Q: The target is a nitroreductase family protein from Anaerostipes: MNRVMISEKAKTVFDVISSRRSCRAYQEKDIPDEELNLILAAGRMAPSGGNSKTARVIVFLREDIITELESRVQYEFAGMLYKEGMYKSLYSTIKKAREKNLHFTYGAPVLILLANKKEYENRIADCAVMAENMMIAAASLEIGSCYVNQVHWLSDNVYIRNFLEMYGLEKDEDICASLILGYPDQAFGDRIDRGNKTLIYK

The starting nanobody is: QVQLQESGGGLVEAGGSLRLSCLGSGLTGSLGEAGWFRQAPGKEREFVASIDKDGDDENYADSVKGRFTISRDNAKNTVYLQMSSLKPEDTAVYYCAGSDAGGPHVWGQGTQVTVSS

A: All structures and binding effects here are computed, and only experiments could confirm them.

Q: Numbering each chain sequentially, the first candidate has D to F at binder position 52, in CDR2, where aspartate makes no steady contact. Is it a better or worse binder?

A: A better one, by prediction, so it carries forward. F52 rests against target Y82 and Y91, which plausibly welcome a nonpolar neighbor. Binder E33 gains bonds to target Y91 and R98, while binder K53 loses its salt bridge to target E84.

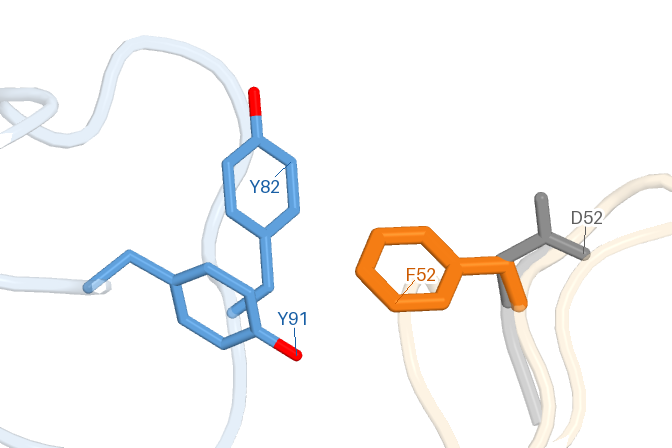
D to F at position 52 beside target Y82 and Y91, with the old side chain gray, the new orange and target residues blue. Here and below, any dashes link polar atoms that lie close in one sampled model; some don't hold up in repeat predictions, and the text doesn't count them.

Q: Next come G to L at 35, A to W at 97 and H to L at 105. G35 and A97 graze target L81, while H105 contacts target M80 and L81. Tell me whether binding is better or worse.

A: Far worse, as modelled, with no reliable pose. Crowding around target L81 is possible, but no single replacement can be blamed.

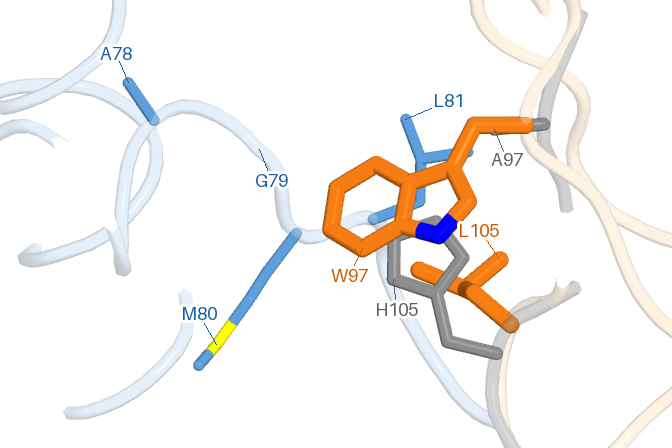
H to L at 105 and A to W at 97, overlaid on the earlier pose beside target A78, G79, M80 and L81.

Q: Binder G32, in CDR1, has no steady contact. True or false: G to Y at 32 weakens binding.

A: False; predicted binding is roughly equal, so glycine stays. Y32 lies along target Y82, K83 and E84, but losses elsewhere, including binder E33's hold on target Y91, may offset that.

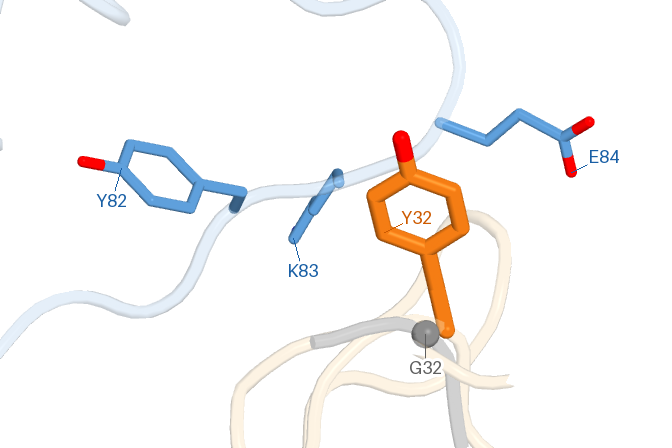
G to Y at 32 beside target Y82, K83 and E84.

Q: Binder G35 skims target L81, and F52 contacts target Y82 and Y91. Do G to N at 35 and F to Y at 52 make a better or worse binder?

A: A far worse one is predicted. Without a dependable pose, contacts cannot explain why.

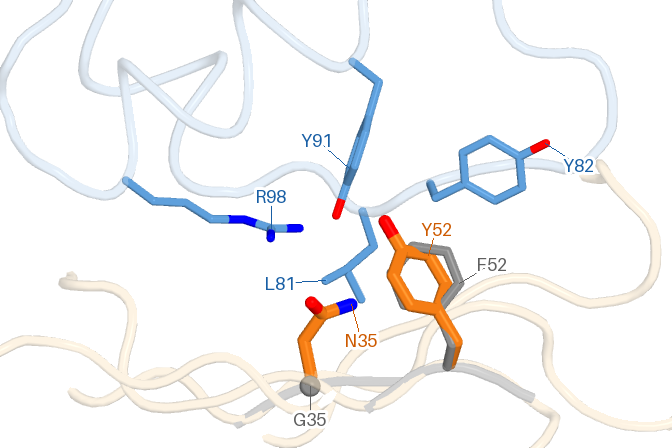
F to Y at 52 and G to N at 35, overlaid on the earlier pose beside target L81, Y82, Y91 and R98.

Q: Take S to R at 50 and G to D at 103. S50 brushes target L81 and R98; G103 has a backbone hydrogen bond to target K83. Better or worse?

A: Far worse in the prediction, and the pose is uncertain. Arginine might repel target R98, or aspartate might strain the CDR3 backbone.

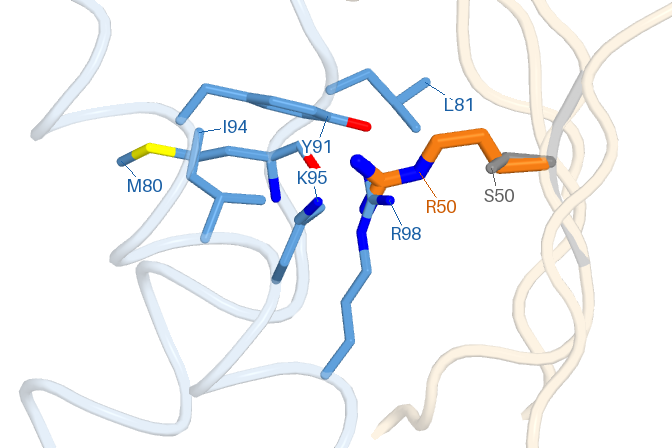
S to R at 50, overlaid on the earlier pose near target L81, Y91 and R98.

Q: Binder S99 lightly touches target Y82 and K83, as G35 does target L81. True or false: G to A at 35 with S to A at 99 loosens binding.

A: True; computed binding is far weaker, with no trustworthy pose. Every replacement of G35 so far accompanies a large loss, suggesting little room there, though none comes alone.

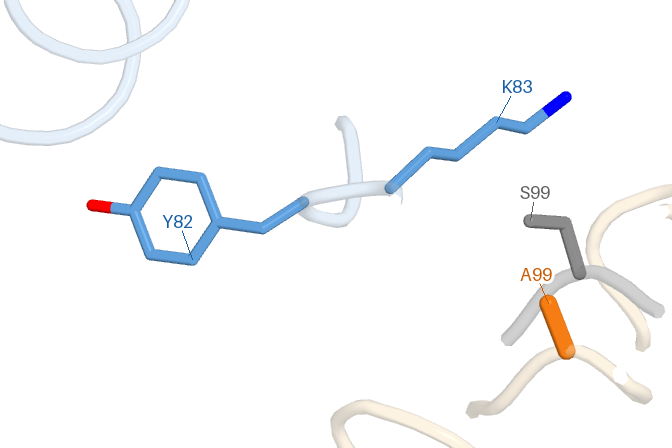
S to A at 99 beside target Y82 and K83.

Q: How would you assess G to Y at 32 with H to Q at 105? G32 has no steady partner, and H105, in CDR3, lies against target M80 and L81.

A: A far better binder, as predicted, and now the best design so far. Y32 again meets target Y82, K83 and E84. Q105 keeps histidine's packing and adds hydrogen bonds to the backbone of target G79 and L81. Since Y32 alone changes little, the glutamine amide probably drives the gain, perhaps with Y32's help.

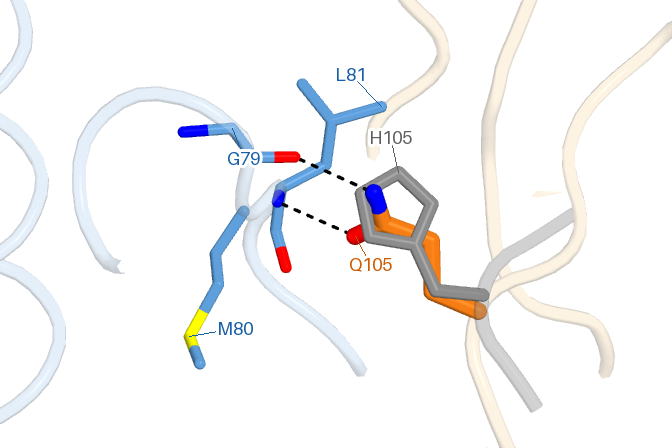
H to Q at 105 beside target G79, M80 and L81.

Q: Now Y to D at 32, A to I at 34 and A to V at 97. Y32 contacts target Y82 through E84, and both alanines graze target L81. Better or worse?

A: Worse, by prediction. V97 packs against target L81, but D32 loses target Y82 and brings negative charge near target E84, a likely cost.

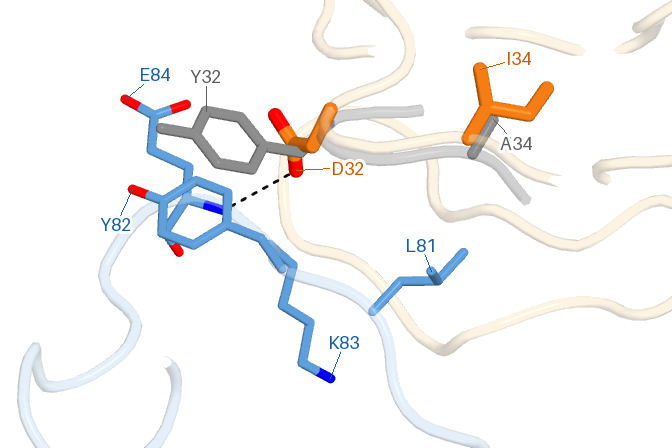
Y to D at 32 and A to I at 34 beside target L81 through E84.

Q: Binder Y32 lines that target loop. E33 contacts target L81, hydrogen-bonds to target Y82's backbone and pairs with target R98. True or false: Y to I at 32 with E to D at 33 weakens binding.

A: True; expected binding is far weaker. I32 has no steady contact. D33 touches target L81 and K83 but lacks glutamate's polar bonds, perhaps because it is shorter.

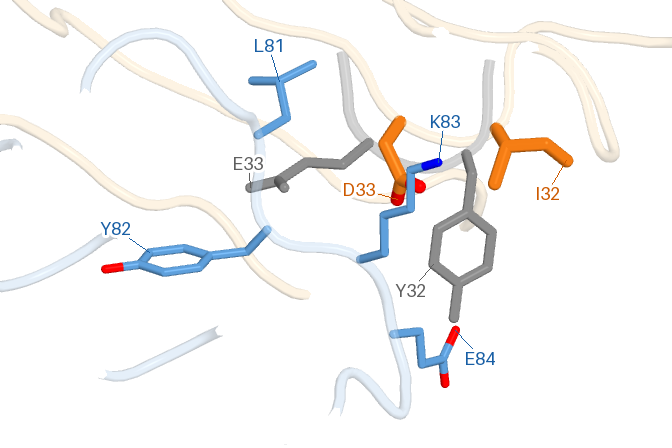
E to D at 33 and Y to I at 32 beside target L81 through E84.

Q: Binder S50 brushes target L81 and R98, and A101 skims target E84. Do S to V at 50 and A to I at 101 make a better or worse binder?

A: Neither; it is modelled as comparable and is not kept. V50 leans on target R98, apparently adding little, and I101 finds no steady partner.

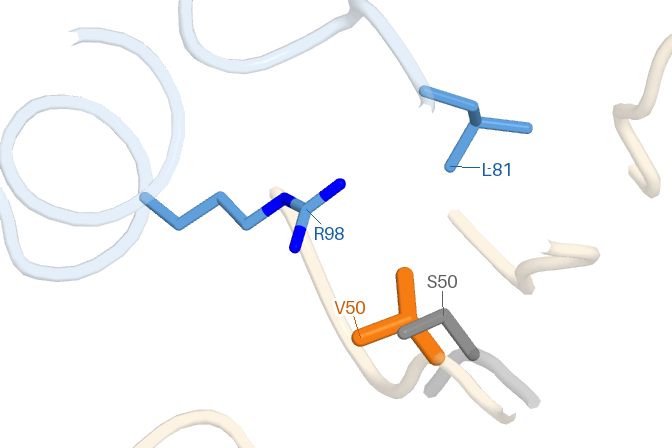
S to V at 50 beside target L81 and R98.

Q: Consider F to Q at 52, A to W at 101 and G to N at 102. F52 contacts target Y82 and Y91, A101 grazes target E84, and G102 grazes target K83 and E84. Better or worse?

A: Neither; predicted binding looks about equal, so nothing carries forward. The new residues hardly engage the target. Hydrogen bonds from binder S50 to target R98 and binder S99 to target Y82's backbone may compensate for the lost ring.

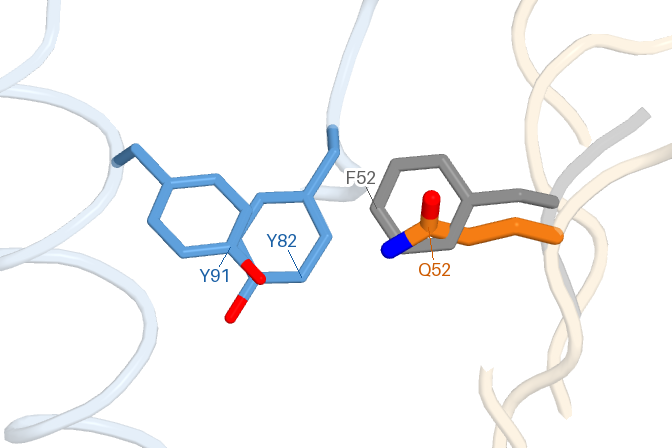
F to Q at 52 beside target Y82 and Y91.

Q: True or false: G to V at 102 alone, where glycine just reaches target K83 and E84, loosens binding.

A: False; computed binding is roughly equal, and glycine stays. V102 makes no lasting contact, suggesting a peripheral position.

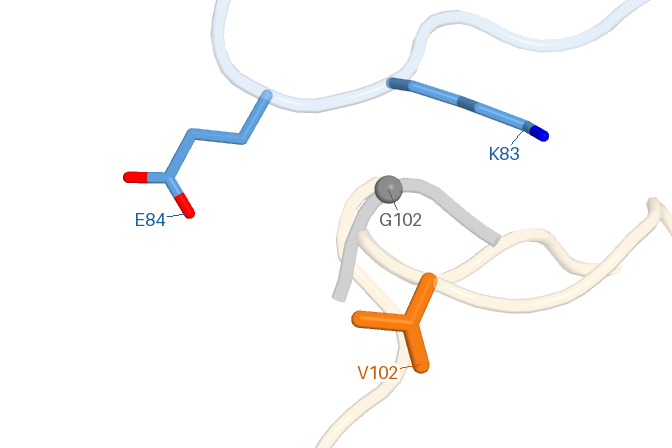
G to V at 102 beside target K83 and E84.

Q: How about A to I at 34, S to E at 50 and A to L at 101? A34 grazes target L81, S50 target L81 and R98, and A101 target E84.

A: A worse binder is expected. E50 gains a salt bridge to target R98 and a hydrogen bond to target Y82's backbone, but binder Y32 loses its packing, which may outweigh both.

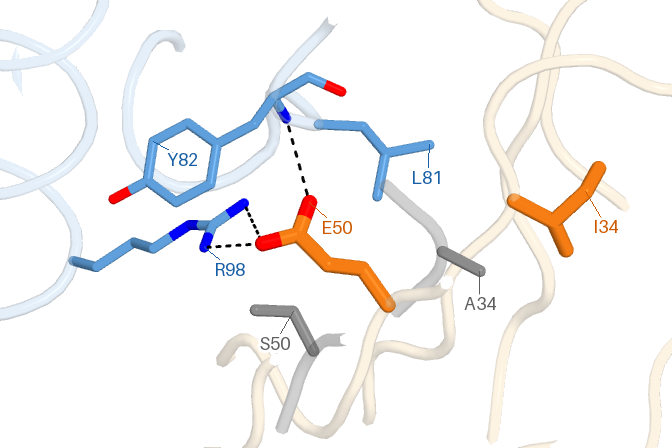
S to E at 50 and A to I at 34 beside target L81, Y82 and R98.

Q: Binder E33 holds target L81, Y82 and R98, while G102 skims target K83 and E84. Do E to L at 33 and G to E at 102 leave binding better or worse?

A: Far worse, as modelled, and the pose shifts. L33 still contacts target L81 and Y82, and E102 has no steady partner. Losing E33's hydrogen bonds and salt bridge is a plausible cause.

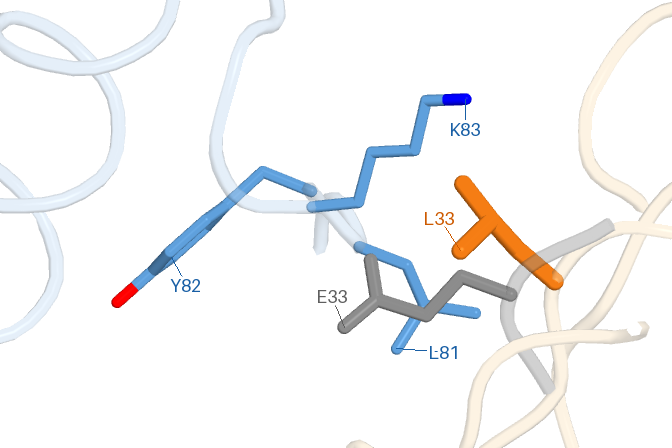
E to L at 33 beside target L81, Y82 and K83.

Q: Take F to L at 52, D to Q at 100 and A to P at 101. F52 contacts target Y82 and Y91, D100 has no steady partner, and A101 grazes target E84. True or false: binding weakens.

A: False; it is predicted to bind more tightly and becomes the best design so far. L52 only brushes target Y82, and Q100 and P101 make no steady contact, so the benefit may be indirect. Binder E46 gains a salt bridge to target K100, while binder S50 and S99 hydrogen-bond to target R98 and Y82 respectively.

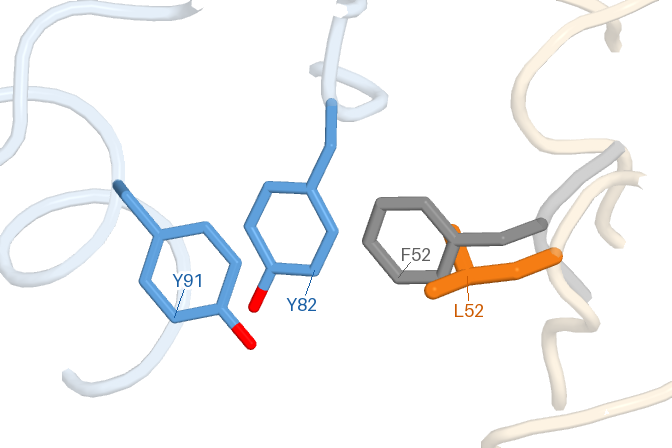
F to L at 52 beside target Y82 and Y91.

Q: Binder Y32 lines target Y82 through E84, and S99 bonds to target Y82's backbone. Do Y to L at 32 and S to D at 99 make a better or worse binder?

A: A worse one, by prediction. L32 keeps the same partners, while D99 touches target K83 and lacks serine's hydrogen bond. That loss or the missing ring could be responsible.

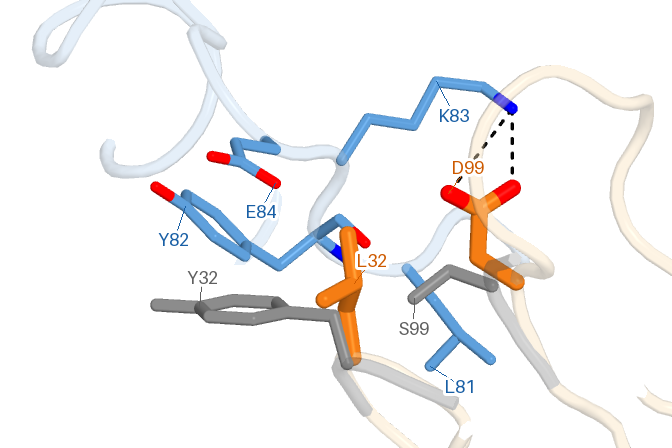
Y to L at 32 and S to D at 99 beside target L81 through E84.

Q: Which design is best overall?

A: The one carrying Y32, L52, Q100, P101 and Q105, predicted to bind far better than the start, with a confidently modelled interface: QVQLQESGGGLVEAGGSLRLSCLGSGLTGSLYEAGWFRQAPGKEREFVASILKDGDDENYADSVKGRFTISRDNAKNTVYLQMSSLKPEDTAVYYCAGSQPGGPQVWGQGTQVTVSS

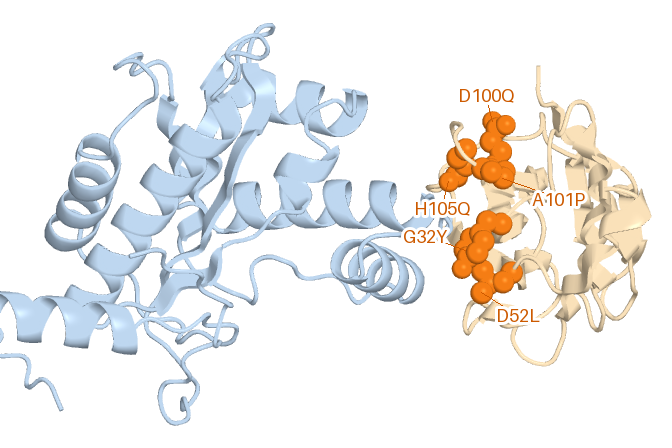
The final complex, with the target pale blue, the binder pale orange and side chains that differ from the start as orange spheres.

Q: What does this target want from a binder?

A: The predictions favor hydrogen bonds to the target backbone from G79 to K83, supplied by binder E33, S99, G103 and Q105, with a tyrosine at 32 packed alongside. Glutamate at 33 seems to have the length and charge to reach target R98 too, where binder S50 also bonds. In the binder framework, F37 covers target G79 and L81, E44 and R45 meet target Y75, E46 pairs with target K100, and F47 rests on target R98.

Binder positions 52, 101 and 102 appear more tolerant. The predictions discourage enlarging G35, shortening or neutralizing E33, and placing charge at 32, 50, 99 or 103, though each of these warnings comes from combined replacements.